Side-chain swaps in a nanobody against a phage ABA sandwich protein

The target was a phage ABA sandwich domain-containing protein.

Target sequence: MTEELVTLETAKLLKEKGFNERKYLIDVSTLNHCYKYLSVPPQSVAQKWLRETKNIHICVYNCACGYGYEISKADNGTHITSSVYEGPNDGGKWDVYEDALEAGLQEALKLI

Starting nanobody, numbered sequentially along the chain: QVQLVESGGGLVQAGGSLRLSCAASGRTSHILVMGWYRQAPGKQRELVAAINFLDGTDYGDFVKGRFTISRGNAKNTVYLQMNSLSVEDTAVYYCAALDLPSYLASGGETFEFAYWGQGTQVTVSS

Computed backbone of the complex, before any changes:
Amino acid sequence: MTEELVTLETAKLLKEKGFNERKYLIDVSTLNHCYKYLSVPPQSVAQKWLRETKNIHICVYNCACGYGYEISKADNGTHITSSVYEGPNDGGKWDVYEDALEAGLQEALKLI
Amino acid sequence: QVQLVESGGGLVQAGGSLRLSCAASGRTSHILVMGWYRQAPGKQRELVAAINFLDGTDYGDFVKGRFTISRGNAKNTVYLQMNSLSVEDTAVYYCAALDLPSYLASGGETFEFAYWGQGTQVTVSS
Repeated sequence: MTEELVTLETAKLLKEKGFNERKYLIDVSTLNHCYKYLSVPPQSVAQKWLRETKNIHICVYNCACGYGYEISKADNGTHITSSVYEGPNDGGKWDVYEDALEAGLQEALKLI
Repeated sequence: QVQLVESGGGLVQAGGSLRLSCAASGRTSHILVMGWYRQAPGKQRELVAAINFLDGTDYGDFVKGRFTISRGNAKNTVYLQMNSLSVEDTAVYYCAALDLPSYLASGGETFEFAYWGQGTQVTVSS
């Protein structure tokens, strides 16, 4: 069983926001003669990086209509935002846990 | 894991234009490259055009500026605009994609498309 990698869109956002972990670099230059590398980590690594370096905690929650996310300050739990504010059904918009986590990651990256 | 559906093929007169579409579905969030290949009877499959997730493009030499690959707003649909068609462009056109899991499984040393559509016939009449 393998951990879910962030999407390529999230990987691009991570790079823009200073994520530079060498362990997860892929060499995309062989695809089109580009000399670019892109780090594509597991979702858990991106989540940990946000928590430890940017003071952003992401929690995925489950409810009757699906999974949602909440974002808070990692050091004290102060609420920042949640999918509950942007959609119906108490913010439970996703049938798959990792899709909710991905949405939370992208929202968190916009806050920094 | 990724399904590709082509559309837009058909019969067209020489000098005419045609636009092919390819929609990807399934796990599309890790598609590195999408593109088009063609195969005429008795010939080997050849690259027509490809576009990567960084918007880099590549074209087969025979295209000579006549075809343009582009990506739709959703980024999981690609288009091939084919202009100034000649009888030599008659072939089955296949949409193809490479995703990150397949690329990593190959060790990242060779670039080979992992997913293929069923193909769409383009016939250019004189």

All structures and binding outcomes described here were predicted by computation, and none was measured.

1. The first design made the swap Y103N in CDR3 of the starting nanobody, the initial template. Tyr103 had hydrogen-bonded to the target's Asp27 backbone and to its Thr30. Predicted binding was weaker, and the swap was dropped. The variant could not be placed reliably on the target, perhaps because asparagine lacked the reach and surface of the ring.

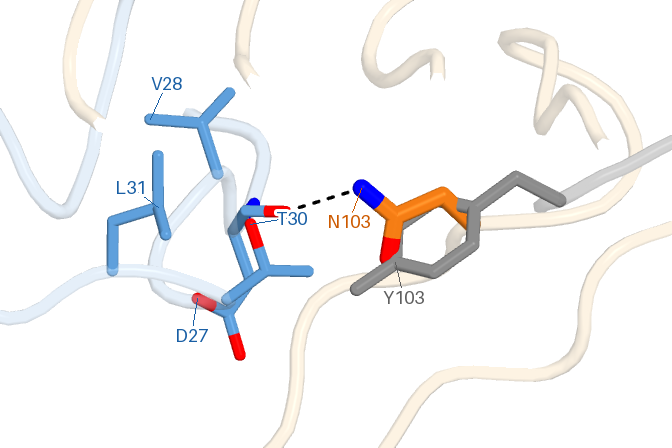
Y103N, with the old side chain gray, the new one orange, and target residues Asp27, Val28, Thr30 and Leu31 blue. Dashes in these pictures mark polar contacts in a single prediction; only those that persist from model to model count as bonds in the text.

2. Y103P replaced the same tyrosine, the partner of target Asp27 and Thr30, with proline. The predicted effect was negative, so Tyr103 stayed. Again no dependable binding geometry emerged. Proline offers no side-chain hydrogen bonds and may also have bent the loop.

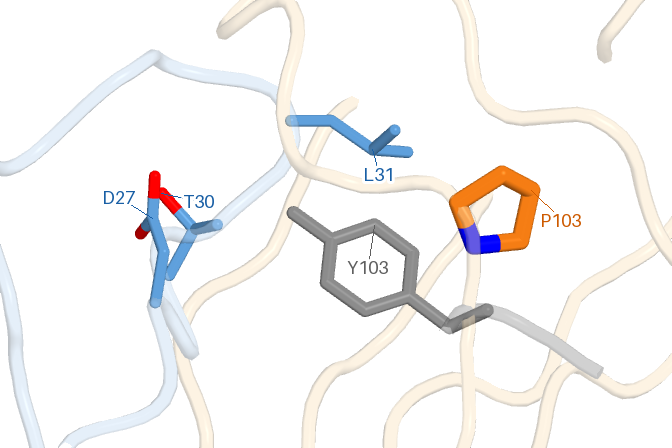
Y103P beside target residues Asp27, Thr30 and Leu31.

3. L54F changed a CDR2 leucine that had no consistent contact with the target. The modelled interface improved, and this design became the template. Phe54 lay against the target's Lys12, Val28, Lys36 and Leu38, while the binder's Phe53 traded target Leu38 for Glu9. The larger ring probably reached a nonpolar patch, formed partly by the lysines' hydrocarbon stems, that leucine had left uncovered.

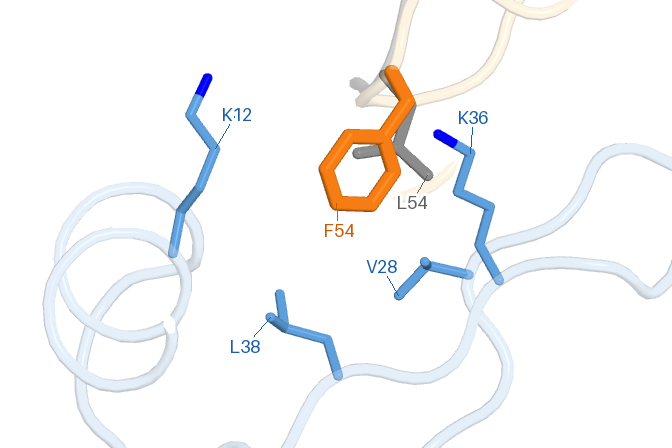
L54F with target residues Lys12, Val28, Lys36 and Leu38.

4. S29G removed a CDR1 side chain. Ser29 had rested on target Thr7 and shared a main-chain hydrogen bond with target Leu8. Predicted binding was much stronger, and the swap was carried forward. Gly29 kept only the hydrogen bond, but the binder's Val33 and Asn52 gained contacts with the target's Thr30 and Leu31, respectively, and binder Arg27 formed a salt bridge with target Asp99. Glycine's small size or backbone freedom likely let the loop seat better.

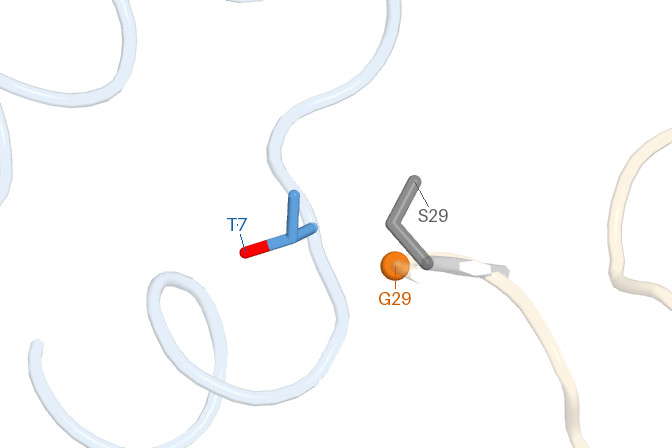
S29G next to target residue Thr7.

5. F53Y added a hydroxyl to a CDR2 ring that sat against the target's helical residues Leu8 and Glu9. The modelled interface deteriorated, and Phe53 was retained. Tyr53 touched the target's Leu8 and Lys12 and hydrogen-bonded to its Glu9 backbone. These contacts did not explain the loss, although the new bond may not have repaid the cost of stripping water from the hydroxyl.

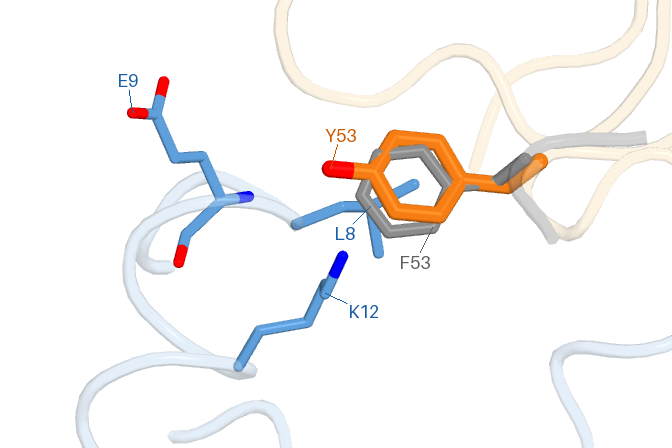
F53Y with target residues Leu8, Glu9 and Lys12.

6. H30Y/V33L/F111K altered CDR1 and CDR3 together. His30 had lain along the target loop from Leu5 to Thr7, bonding to its backbone, while Val33 had touched target Thr30 and Phe111 target Leu31. The predicted effect was positive, and all three swaps entered the template. Tyr30 stayed on that loop and added a hydrogen bond to target Glu4, and Leu33 met target Leu31, as did the binder's framework Leu47. Lys111 formed a salt bridge with the target's Asp27 and a hydrogen bond to its Ser29. Charge pairing and fuller packing were both plausible causes, which this design alone could not separate.

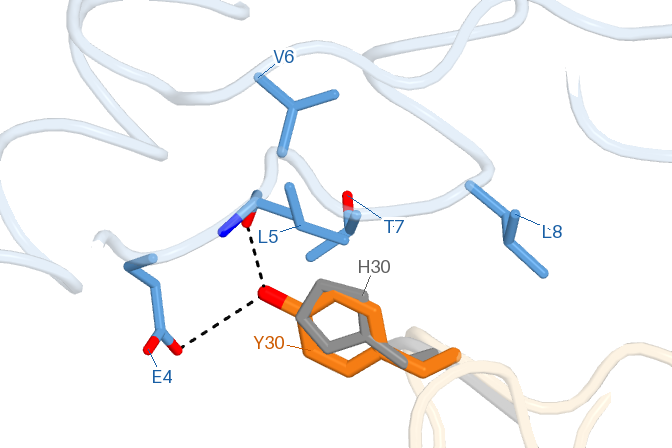
H30Y along target residues Glu4 to Leu8.

7. L32Y/D58L/L100T placed one swap in each CDR. Leu32 had contacted target Leu8 and Val28, Asp58 had hydrogen-bonded to the target's Leu31 backbone and Asn32, and Leu100 had covered target Leu5, Ile26 and Val40. Predicted binding was far weaker, and the template stood. No trustworthy model of the complex resulted. Crowding at position 32, lost hydrogen bonds at 58 and reduced hydrophobic cover at 100 could each have contributed.

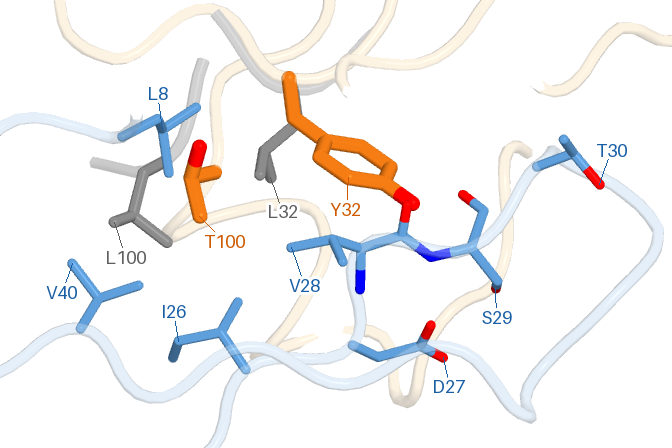
L32Y and L100T, superimposed on the template's pose, with target residues including Leu8, Ile26, Val28 and Val40.

8. T57S took a methyl group from a CDR2 threonine that only grazed target Thr30. Predicted binding was essentially unchanged, and the template kept threonine. Serine made the same faint contact, suggesting that the methyl contributed little.

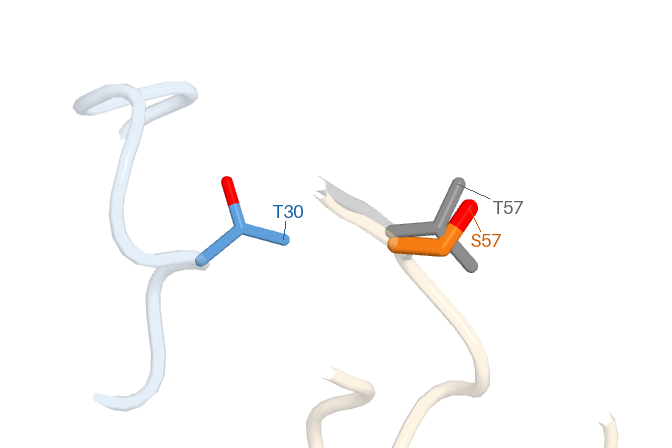
T57S near target residue Thr30.

9. Y30H restored the original histidine where Tyr30 had bonded to the target's Glu4 and Leu5 backbone. The predicted effect was neutral, and Tyr30 remained in the template. His30 bonded to the backbone of target Leu5 and Val6 and touched Val6 and Thr7. Either ring apparently served, so the gain in design 6 more likely came from V33L, F111K or both.

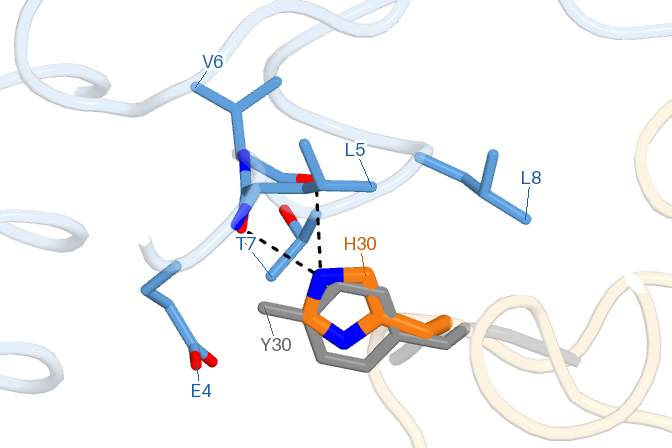
Y30H along target residues Glu4 to Leu8.

10. Y30F/N52F/Y103R came next. Tyr30 had bonded to target Glu4 and Leu5, Asn52 had bonded to the target's Val28 backbone, and Tyr103 by now leaned on target Ile26 and Asp27. The modelled interface deteriorated sharply, and the design was discarded. Both phenylalanines lacked their predecessors' hydrogen bonds, and Phe52 spread across target Val28, Thr30, Tyr35 and Tyr37. Although Arg103 paired with target Asp27, the nanobody shifted, and its Ala50 and Asp58 lost their packing against target Leu31. Bulk at position 52 may have forced the move, but that swap was not tested alone.

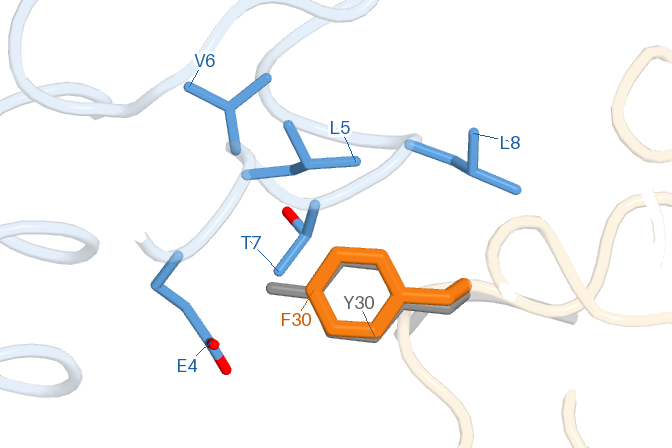
Y30F with target residues Glu4 to Leu8.

11. Y30M/Y103R/K111R replaced the tyrosine on the target's Glu4 to Thr7 stretch, the tyrosine on its Ile26 and Asp27, and the lysine bonded to its Asp27 and Ser29. Weaker predicted binding left the template as it was. Met30 touched target Leu5 and Thr7 without hydrogen bonds. Arg103 took over the salt bridge to target Asp27, while Arg111 merely brushed target Leu31. The relocated charge pair apparently did not make up for the combined losses.

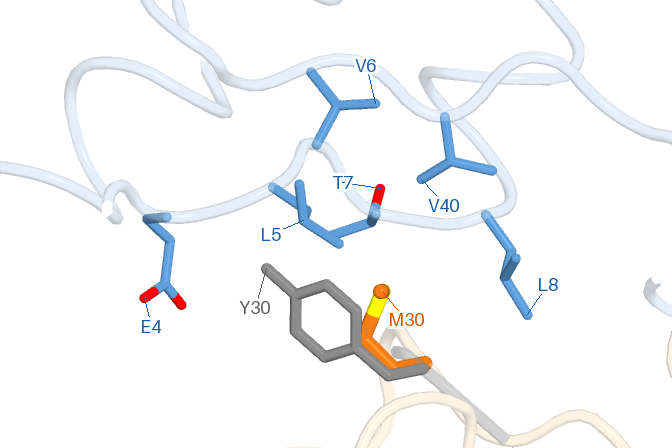
Y30M with target residues Glu4 to Leu8 and Val40.

12. Y30T/F53Y/K111T changed the binder's ring on the target's Glu4 to Thr7 stretch, its ring on target Leu8, Glu9 and Lys12, and its lysine at target Asp27. The predicted effect was strongly negative, and none of the swaps was kept. The new Thr30 scarcely reached the target, Tyr53 held only target Leu8, and Thr111 found no lasting partner. Thinning three separate contact areas at once probably accounted for the size of the loss.

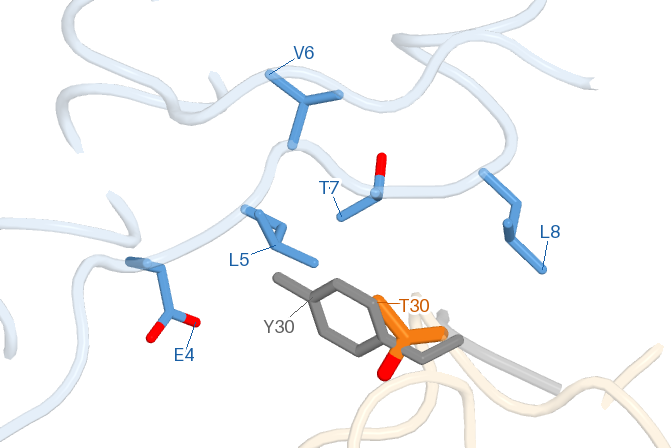
Y30T beside target residues Glu4 to Leu8.

13. G29T put a branched side chain on the glycine whose main chain bonded to target Leu8. Predicted binding was weaker, so glycine stayed. Thr29 preserved that bond and touched target Thr7, as serine had, but the binder's Tyr30 lost its bond to target Glu4. With both serine and threonine behind glycine, a side chain here seemed to hinder the loop's fit despite adding a contact.

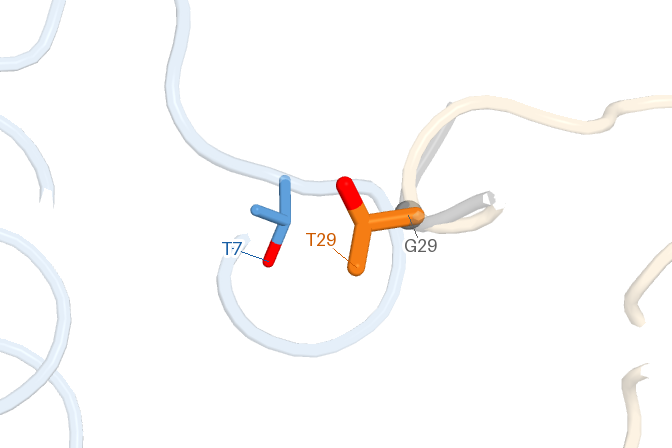
G29T next to target residue Thr7.

14. G56N replaced a CDR2 glycine in marginal contact with target Thr30. The modelled interface was about as good as before, and the swap was not adopted. Asn56 only skimmed target Thr30 and Lys36, consistent with a position on the rim that had room to spare.

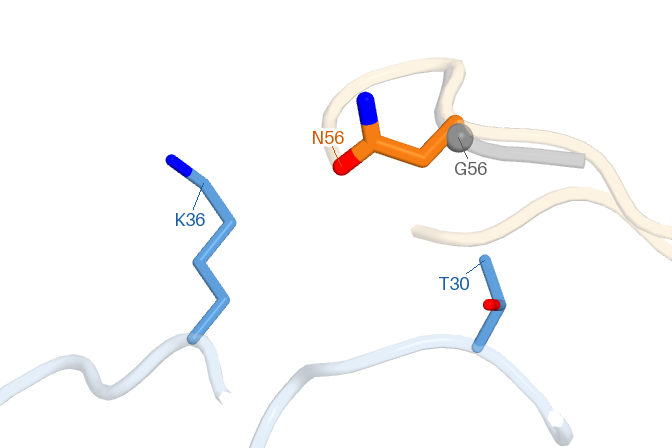
G56N near target residues Thr30 and Lys36.

15. K111L exchanged the lysine bonded to target Asp27 and Ser29 for a nonpolar residue. The modelled interface deteriorated, and Lys111 was retained. Leu111 touched target Thr30 instead, and the binder's Leu47 and Ala50 came away from target Leu31. This single swap indicated that the lysine mattered, probably through its polar bonds and their support of nearby packing.

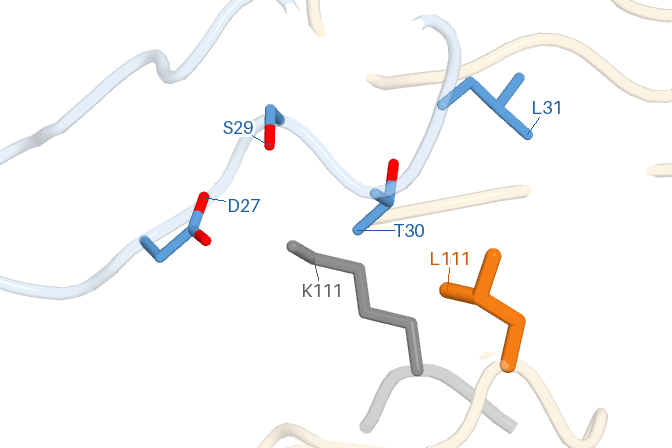
K111L with target residues Asp27, Ser29, Thr30 and Leu31.

16. T57Q lengthened the side chain that lightly touched target Thr30. There was no appreciable predicted effect, and the template stood. Glutamine found no new partner despite its reach, echoing the indifference of this position to serine.

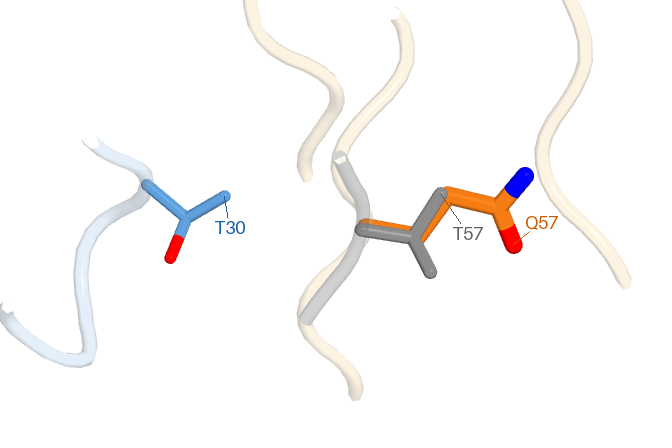
T57Q near target residue Thr30.

17. E109R reversed the charge of a CDR3 residue with no stable target contact. Predicted binding stayed about level, and Glu109 was kept. Arginine likewise did not engage the target, so charge at this position appeared to matter little.

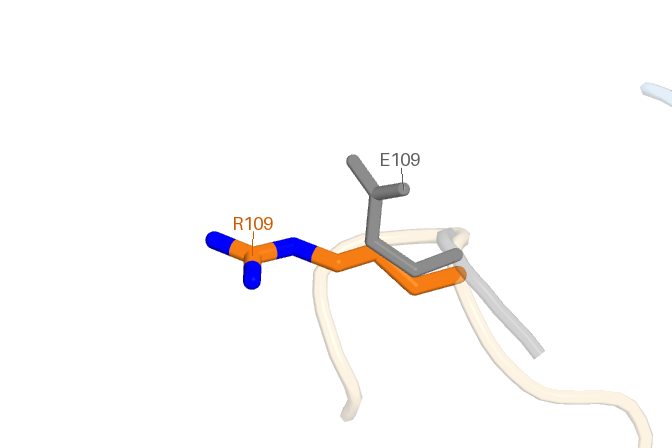
E109R, with no target residue close enough to be drawn.

18. Y30N put a small amide in place of the ring that covered target Leu5 to Thr7 and bonded to Glu4 and the Leu5 backbone. The predicted effect was negative, and tyrosine stayed. Asn30 touched the target's Thr7 and bonded to its Leu8 backbone, while the binder's Leu32 and Phe53 lost contact with target Leu8 and Lys12, respectively. Hydrogen bonding without a ring's broad surface seemed insufficient.

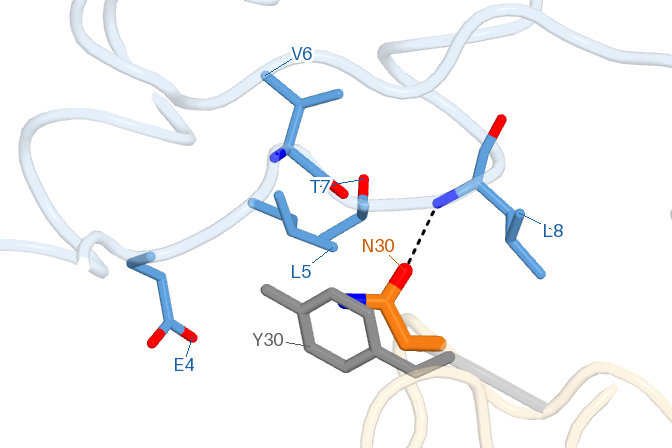
Y30N along target residues Glu4 to Leu8.

The best design overall was design 6, which carried S29G/H30Y/V33L/L54F/F111K. Its predicted binding was far stronger than that of the starting nanobody, and its interface was modelled with confidence.

Final sequence: QVQLVESGGGLVQAGGSLRLSCAASGRTGYILLMGWYRQAPGKQRELVAAINFFDGTDYGDFVKGRFTISRGNAKNTVYLQMNSLSVEDTAVYYCAALDLPSYLASGGETKEFAYWGQGTQVTVSS

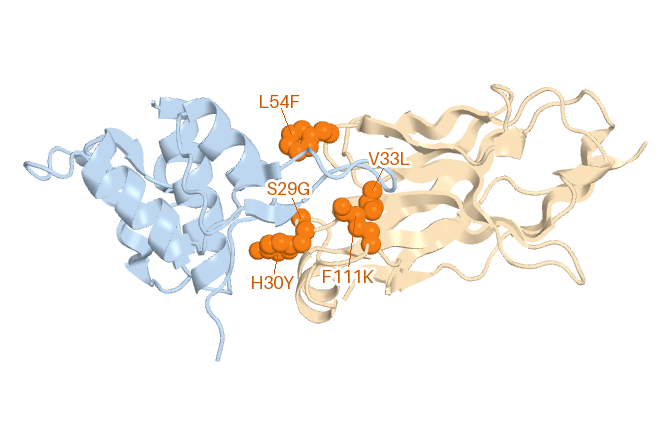
The whole final complex, with the target pale blue, the binder pale orange, and side chains that differ from the start as orange spheres.

Along the target's Glu4 to Leu8 stretch, the predictions favored glycine at binder position 29 and a hydrogen-bonding ring, tyrosine or histidine, at 30. They favored phenylalanine at 53 against the target helix, phenylalanine at 54 on the patch around target Val28 and Leu38, and lysine at 111 to pair with target Asp27. In the best model, the binder's Leu33, Leu47, Ala50 and Phe113 surrounded target Leu31 with nonpolar surface. Its Leu32 and Leu100 supplied further hydrophobic contacts and its Asn52 and Asp58 bonded to the target backbone, although these four were changed only in combinations.

The predictions disfavored serine or threonine at binder position 29, loss of the ring at 30, a hydroxyl on the ring at 53, asparagine or proline in place of Tyr103, and leucine in place of Lys111. The swaps tried at the peripheral positions 56, 57 and 109 offered no predicted gain.